The target is a DUF4467 domain-containing protein from Bacteroidota, possibly a single domain of it.

Target sequence: MKIRFIFLFLIFFGLLSCNNKSSTEIYELVKQTEKIQIVFNTRLDKYTDITERRDIRKFDDYISEEDTPIYNCGYDGYIIFFGEQGSVRMDFNLSDDCQHVLYIFGDVLQTKKLTPDGLEYLRSLQPK

Starting nanobody, numbered sequentially along the chain: DVQLVESGGGSVQAGGSLRLSCAASGRSFGLDRLAWFRQAPGKEREFVVAIFRYSGSTSYADSVKGRFTISVDNAKDTVYLQMNSLKPEDTAVYYCAAKYAFSRSGGEYKYWGLGTQVTVSS

Modelled complex:
């Protein structure tokens, strides 16, 4: 059955993730990313572009693997991860009670908590 | 949860032009690869053109290259197909298709519209 096969496969990946972060969704996304673009919804005509590998790699530390509830708080902006497998759009909210990201990976909706470092970084870019 | 709706089909003389639209709705914000396919009567469905919506990279089938242009309006969640210099051989039902990056279906498009008829008469 497709669901059982996927479940067994995820258990295998989970074991690898315990031994090595290289199998996590965020790590996998970041590893294949060649450019990041950050846009705030209050300034759609302005972009922050990130092309340096060392800065792209920090995004593995900005988004945690901790799931959140599906919030109904809206979004302050989005991040585009440009890579060889295509682009992933990740929407983010920075408010005190909602601090999360939303994206699609493996055809599944993901809602993940922002880390303190990720929150601080994105807030430092927020238009005044 | 993702819906694709085509419009803009119709009848036109050979040499004419048509513009197809495909409106996406639902969780369409994450769709990255958008494409047009077509199926003529008695034939298998064939690839026409694709675009990566954020990078803008495109790929055209040889039979339409130079005559057809794909584009995206990300604010409206709509992909377009401008068809110029139409030939009777372009007569088909045209389908909009889409997928997310990192899809588990490999290279297959996961979401499909119901299609719009294009008829080119001589």
């Amino acid at each position: 059955m497709k669901i059982r096969f996927i479940f067994l496969f995820l258990i295998f990946f989970g074991l690898l993730s315990c031994n090595n972060k290289s199998s996590t969704e965020i790590y996998e996304l970041v590893k294949q990313t060649e450019k990041i673009q950050i846009v705030f919804n209050t300034r759609l005509d302005k972009y922050t572009d990130i092309t340096e590998r060392r800065d792209i790699r920090k995004f593995d530390d900005y988004i945690s693997e901790e799931d959140t509830p599906i919030y109904n708080c809206g979004y302050d902006g989005y991040i585009i991860f440009f890579g060889e497998q295509g682009s992933v759009r990740m929407d983010f909210n920075l408010s005190d009670d909602c601090q999360h990201v939303l994206y699609i990976f493996g055809d599944v909706l993901q809602t993940k908590k922002l880390t303190p470092d990720g929150l601080e970084y994105l807030r430092s870019l927020q238009p005044k | 949860d993702v819906q694709l709706v085509e419009s803009g089909g119709g009848s036109v003389q050979a040499g004419g032009s048509l513009r197809l639209s495909c409106a996406a709705s639902g969780r369409s914000f994450g769709l990255d690869r958008l494409a047009w396919f077509r199926q003529a009567p008695g034939k298998e469905r064939e690839f026409v053109v694709a675009i990566f919506r954020y990078s803008g990279s495109t790929s055209y089938a040889d039979s339409v290259k130079g005559r057809f242009t794909i584009s995206v309006d990300n604010a409206k969640d709509t992909v377009y197909l401008q068809m110029n210099s139409l030939k009777p051989e372009d007569t088909a039902v045209y389908y909009c298709a889409a997928k997310y990056a990192f899809s588990r279906s490999g290279g297959e498009y996961k979401y499909w519209g119901l299609g719009t008829q294009v008829t080119v008469s001589s």

Every structure and outcome here comes from prediction, and no binding was measured.

## Mutant 1: F52W+E108K

F52W+E108K is predicted to bind about as well as the starting design, which remains the incumbent. In the binder's CDR2, F52 rests against target G86, while the larger tryptophan finds no stable contact. Position 108 in CDR3 holds no lasting contact with either charge. The G86 contact looks dispensable, unless the two edits offset each other.

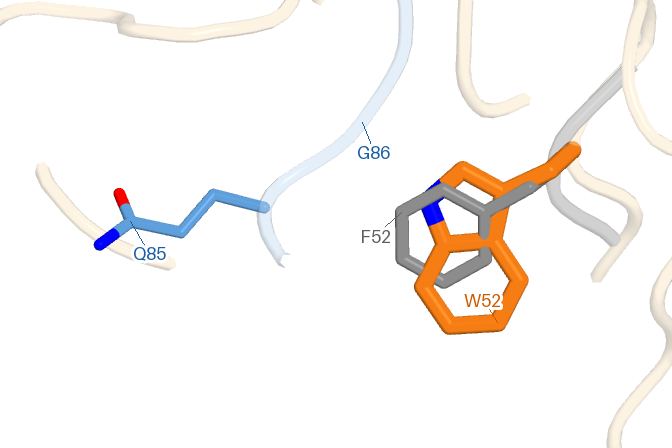
F52W beside target Q85 and G86, with the old side chain gray, the new one orange and target residues blue. Throughout, dashed lines are the polar contacts of just the one model drawn; the text goes by what most predictions agree on, which may be fewer bonds.

## Mutant 2: D32L+Y100R

D32L+Y100R underperforms badly in silico, and no reliable complex emerges. In the incumbent, D32 of CDR1 lies against target G86 and S87 and hydrogen-bonds to the S87 backbone, while Y100 of CDR3 leans on target I104. A leucine side chain cannot make that bond, and arginine brings charge to a hydrophobic partner. Either could account for the loss.

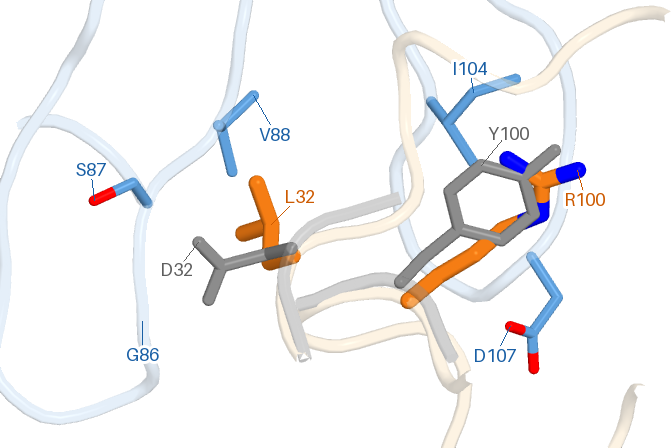
D32L+Y100R laid onto the earlier design's pose, with target G86, S87, V88, I104 and D107.

## Mutant 3: D32F

D32F alone is strongly disfavored by the calculation, which cannot place the binder with confidence. Phenylalanine is bulky and has no side-chain atom that could take over the hydrogen bond to the target's S87 backbone. Together with the leucine mutant, this suggests that the position needs a compact polar group.

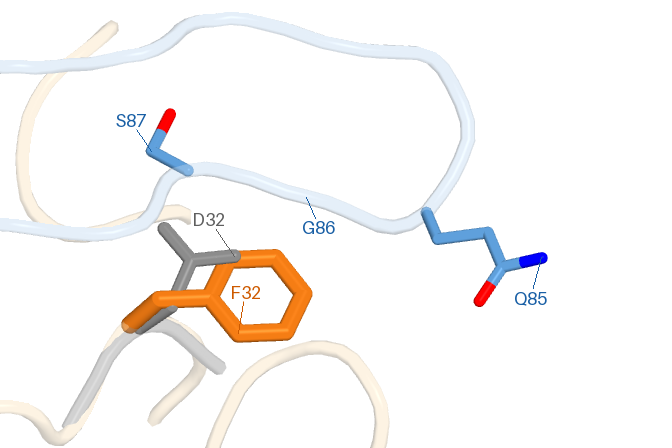
D32F with target Q85, G86 and S87.

## Mutant 4: F52R+Y54F+K99R

F52R+Y54F+K99R outperforms the starting design in silico and becomes the incumbent. In CDR2, F54 covers target I80, F82, S87 and R89 just as the tyrosine did, so the hydroxyl seems unnecessary. R52 gives up the packing on target G86 and only grazes the G83 to G86 loop. CDR3 position 99 has no persistent contact before or after.

The unedited F29 in CDR1, already against target L102 and I104, now also reaches target R89, Y103 and L109. That broader seating may explain the gain, but no single edit can take the credit.

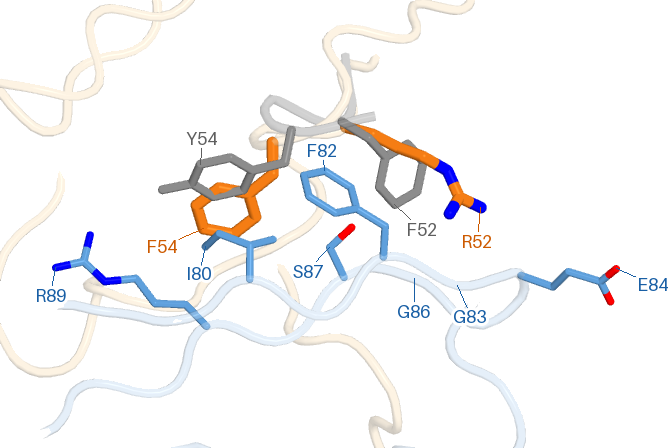
Y54F and F52R with target I80, F82, G83, E84, G86, S87 and R89.

## Mutant 5: R52N+Y100D

R52N+Y100D is predicted to bind far worse than the incumbent, with no dependable docking. The binder's R52 only skims the target loop, and this position has already accommodated quite different side chains. Suspicion falls more on Y100D, which replaces the ring against target I104 with a short carboxylate that would be costly to bury. The pair does not separate the two effects.

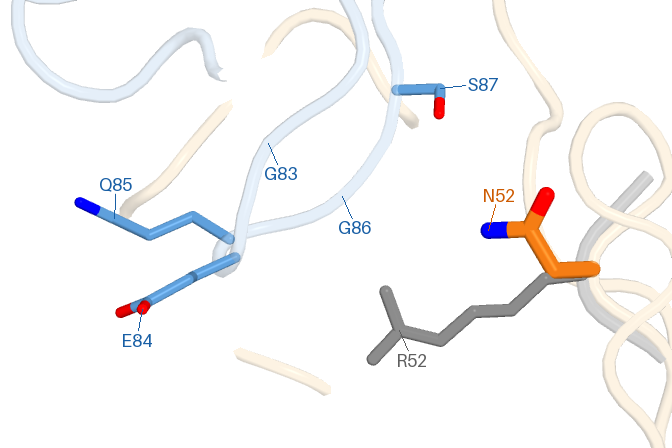
R52N laid onto the earlier design's pose, with target G83, E84, Q85, G86 and S87.

## Mutant 6: S28A

The calculation favors S28A, and it is carried forward. Neither serine nor alanine at this CDR1 position keeps a contact with the target, so the contacts do not explain the gain. It sits between the binder's R27 and F29, both of which touch the target, and an effect on loop shape is conceivable.

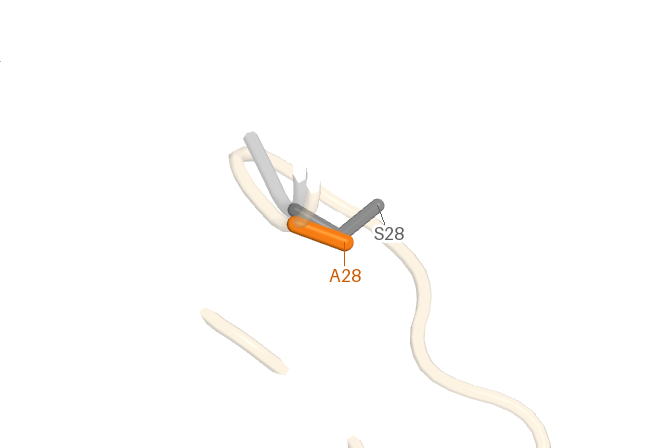
S28A, with no target residue close enough to be drawn.

## Mutant 7: E108K

E108K, now on its own, underperforms the incumbent in silico. Neither side chain engages the target in a sustained way, leaving no direct explanation. Reversing a charge could disturb CDR3 itself. The earlier neutral result included F52W and came on another background, so it did not establish that this edit is harmless.

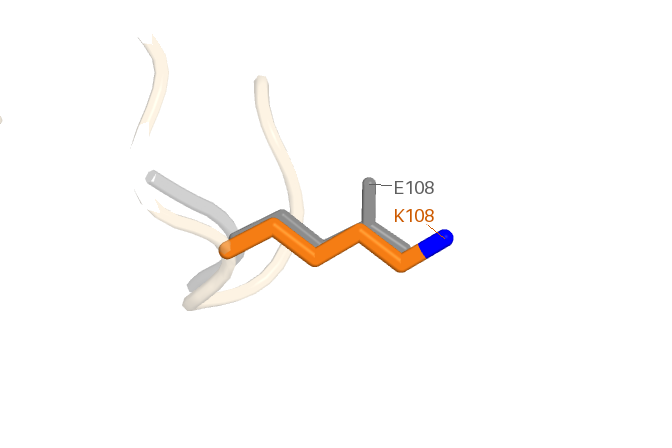
E108K, with no target residue near enough to appear.

## Mutant 8: F29W+Y100G

With F29W+Y100G, predicted binding is much worse and the complex becomes uncertain. The binder's F29 nestles among target R89, L102, Y103, I104 and L109, where an indole may be too large. Glycine at 100 removes the other ring on target I104 and could loosen CDR3. Both edits affect the same hydrophobic patch, so their shares cannot be told apart.

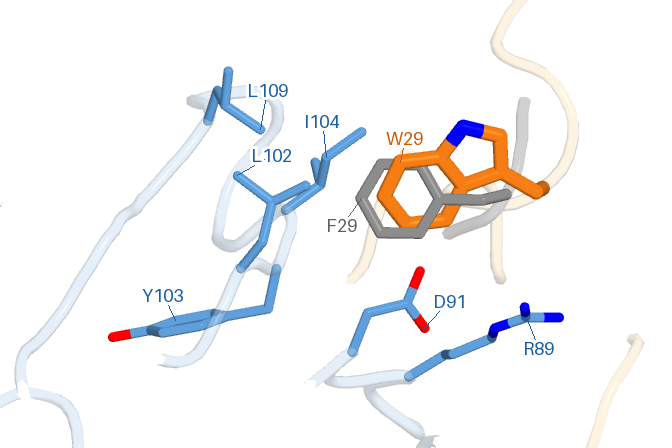
F29W with target R89, D91, L102, Y103, I104 and L109.

## Mutant 9: F29L+F54Y+F102L

F29L+F54Y+F102L is heavily disfavored by the calculation. Leucine at binder position 29 retains only target R89, while Y54 keeps the contacts of F54. In CDR3, F102 had packed against target L29, Q32, Q85, V88 and F105, with a main-chain hydrogen bond to target G106. Its leucine replacement loses target L29 and that bond.

The salt bridge from binder K110 to target D107 also goes, and a new contact from binder A101 to target S87 does not make up the difference. Leucine apparently fills these aromatic sites poorly, hydrophobic though it is.

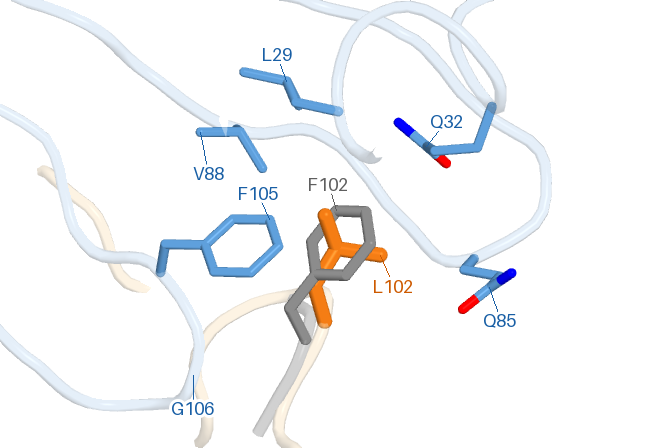
F102L with target L29, Q32, Q85, V88, F105 and G106.

## Mutant 10: R27D+F29W+A101K

R27D+F29W+A101K falls far below the incumbent in silico and yields no trustworthy binding mode. In CDR1, aspartate lacks the long aliphatic stem that R27 can lay on target L109, and tryptophan may again crowd the F29 site. In CDR3, a long, charged lysine replaces the methyl group resting on target G86. Any of these could be responsible.

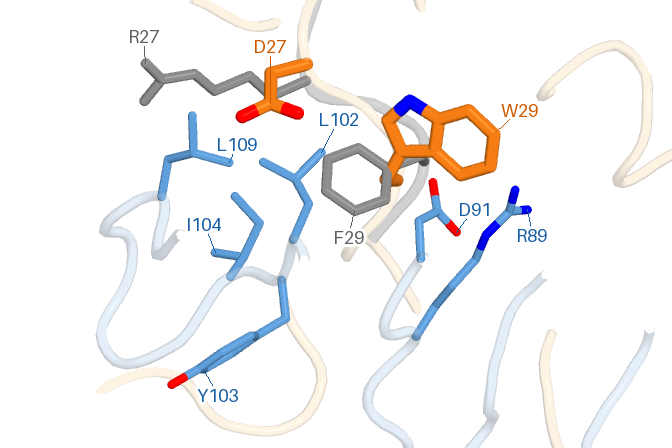
F29W and R27D laid onto the earlier design's pose, with target R89, D91, L102, Y103, I104 and L109.

## Mutant 11: A28S+R52F+F54Y

A28S+R52F+F54Y, which restores three starting residues, is predicted to bind worse. On the binder, F52 regains its packing on target G86, Y54 matches the contacts of F54, and S28 stays uninvolved. Binder Y100 even picks up target D107, so added contact is no guarantee of a better prediction. The decline fits the earlier benefit of S28A, although the CDR2 reversions may contribute.

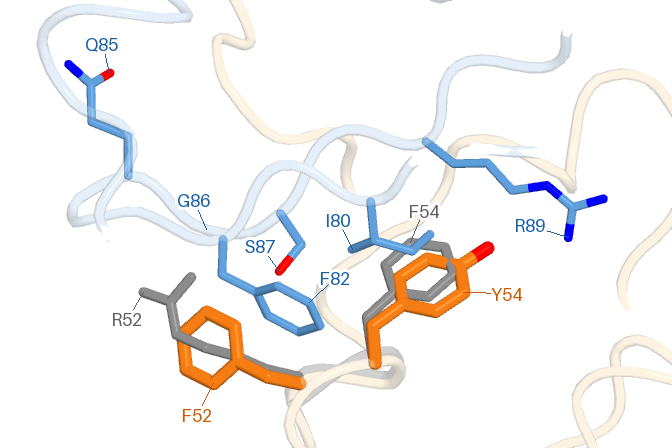
F54Y and R52F with target I80, F82, Q85, G86, S87 and R89.

## Mutant 12: R52M+A101L+S105F

The calculation disfavors R52M+A101L+S105F. Binder M52 brushes target Q85 and G86 as the arginine did, and binder position 105 remains at the fringe of target D107. The binder's L101 spreads beyond target G86 to Q85, S87 and V88, and its R33 gains a hydrogen bond to the Q85 backbone.

Meanwhile binder F102 loses target Q85, and the salt bridge from binder K110 to target D107 lapses into simple packing. The bulkier leucine may be nudging CDR3 out of place, though it is not tested alone.

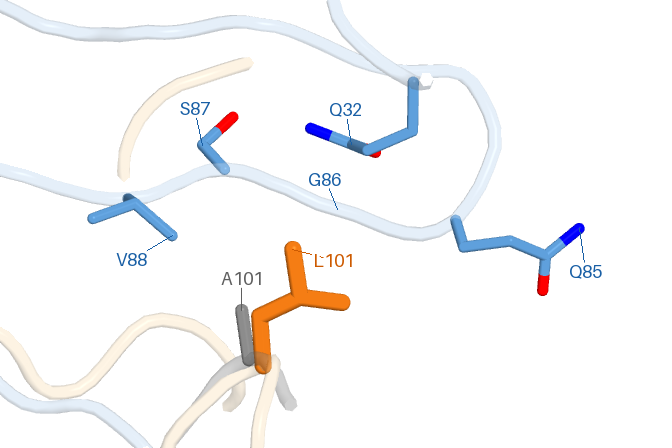
A101L with target Q32, Q85, G86, S87 and V88.

## Mutant 13: R33A+S55A

R33A+S55A is predicted to bind better and takes over as the incumbent. In the starting design, R33 of CDR1 hydrogen-bonded to the target's Q85 backbone, but by this stage it has no stable contact to lose. In CDR2, S55 packed on target F82, whereas A55 only lightly touches F82 and S87. The contacts offer no clear reason for the gain, though shedding an idle charge or a hydroxyl beside an aromatic ring might help.

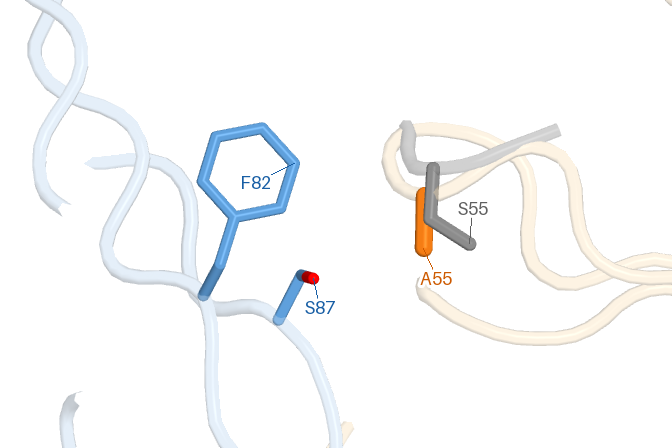
S55A with target F82 and S87.

## Mutant 14: Y100V+A101L+F102S

Y100V+A101L+F102S underperforms by a wide margin in silico, leaving no credible docked structure. Valine has less reach toward target I104, leucine adds bulk at target G86, and serine removes the ring that spans target L29, Q32, Q85, V88 and F105. Losing binder F102 is a plausible main cause, but three adjacent edits could also reshape CDR3.

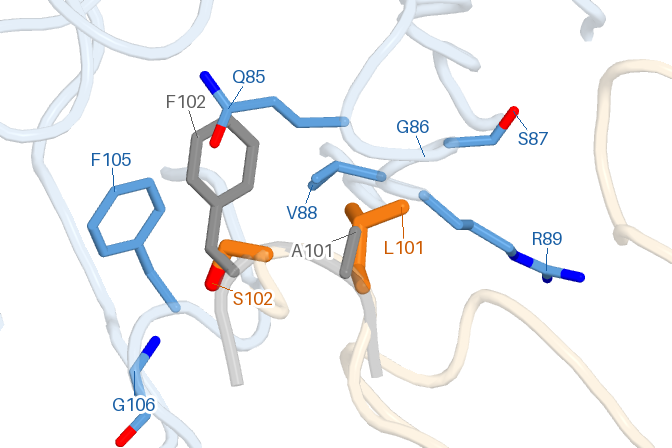
F102S and A101L laid onto the earlier design's pose, with target Q85, G86, S87, V88, R89, F105 and G106.

## Mutant 15: F54D

F54D is predicted to bind far worse, and the binder's placement becomes unreliable. Aspartate might in principle pair with target R89, but it cannot replace a ring lying across target I80, F82, S87 and R89. Since phenylalanine and tyrosine both sit here, the site appears to need broad aromatic packing more than a complementary charge.

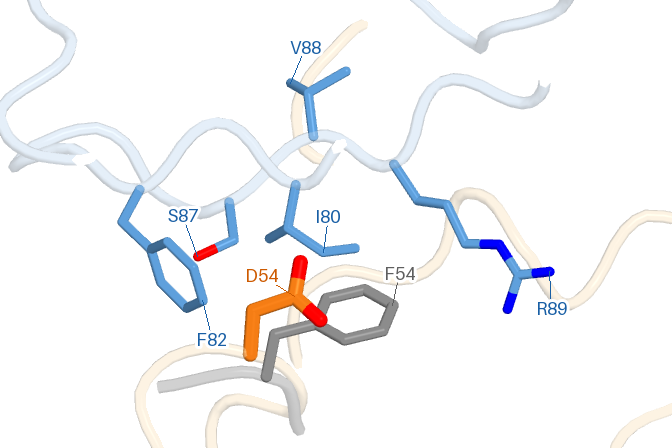
F54D laid onto the earlier design's pose, with target I80, F82, S87, V88 and R89.

## Mutant 16: Y100L+R104S

Y100L+R104S is sharply disfavored by the calculation. Binder L100 still touches target I104 and adds D107. In CDR3, R104 had packed on target G106 and hydrogen-bonded to its backbone. Serine loses both interactions, while keeping the main-chain bond to target D107 and adding another bond to it. Binder R52 also gains a bond to the target's G83 backbone. The new bonds evidently do not compensate, whether the cost lies in the missing ring, the missing arginine or both.

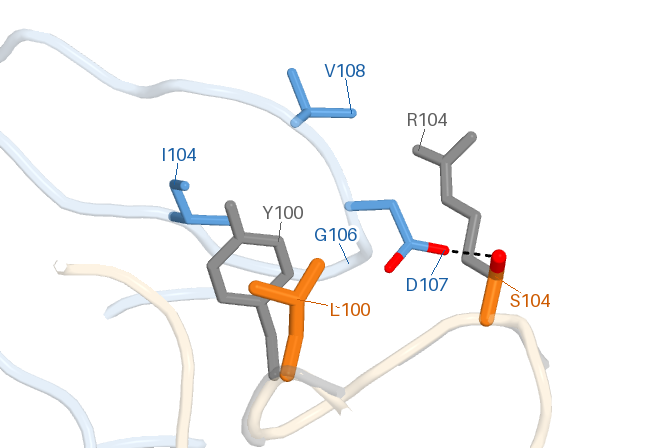
R104S and Y100L with target I104, G106, D107 and V108.

## Mutant 17: F29L

On its own, F29L underperforms the incumbent in silico. The binder's leucine keeps target R89 but loses target L102, Y103, I104 and L109, presumably because it lacks the ring's reach and flat face. The drop is smaller than for F29L+F54Y+F102L, suggesting that the other edits added to that loss, although the backgrounds differ.

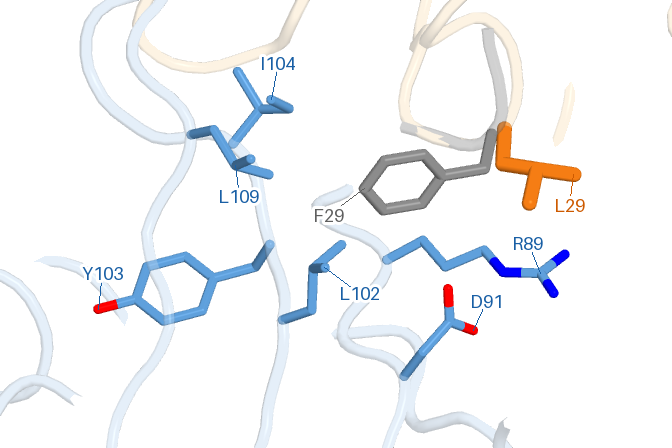
F29L with target R89, D91, L102, Y103, I104 and L109.

## What the target asks of a binder

The best design overall is mutant 13, which carries S28A+R33A+F52R+Y54F+S55A+K99R. It has a confidently modelled interface and is predicted to bind far better than the starting design.

Final sequence: DVQLVESGGGSVQAGGSLRLSCAASGRAFGLDALAWFRQAPGKEREFVVAIRRFAGSTSYADSVKGRFTISVDNAKDTVYLQMNSLKPEDTAVYYCAARYAFSRSGGEYKYWGLGTQVTVSS

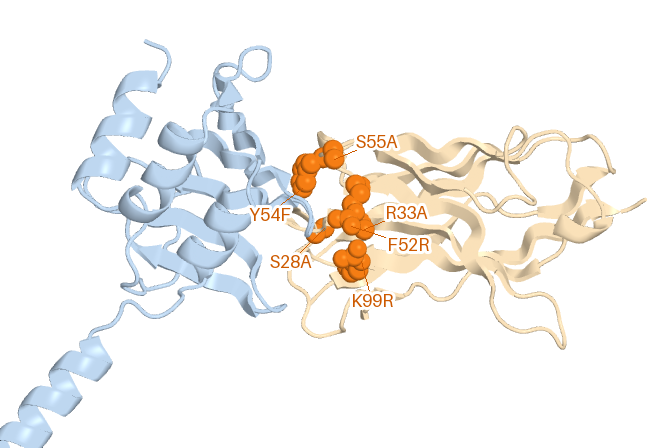
The whole final complex, with the target pale blue, the binder pale orange and side chains that differ from the start as orange spheres.

The predictions favor a binder built around three phenylalanines: F29 on the target patch around L102, I104 and L109; F54 across target I80, F82, S87 and R89; and F102 between the target's L29/Q32 helix and its V88 and F105. Binder Y100 adds a ring on target I104, and binder R27 covers target L109. The evidence is cleanest at 29 and 54, since 27, 100 and 102 change only alongside other edits.

The favored polar contacts run from binder D32 to the target's S87 backbone, from binder F102 and R104 to target G106, and from binder S103, R104 and K110 to target D107. Alanine suits binder position 101, against target G86. The predicted gains come from peripheral or conservative edits that preserve this core.

The calculations argue against shrinking the binder's aromatics or swapping them for charges, adding bulk at 32, and reversing the charge at 108. More tentatively, they also disfavor tryptophan at 29, larger residues at 101 and shortening R104.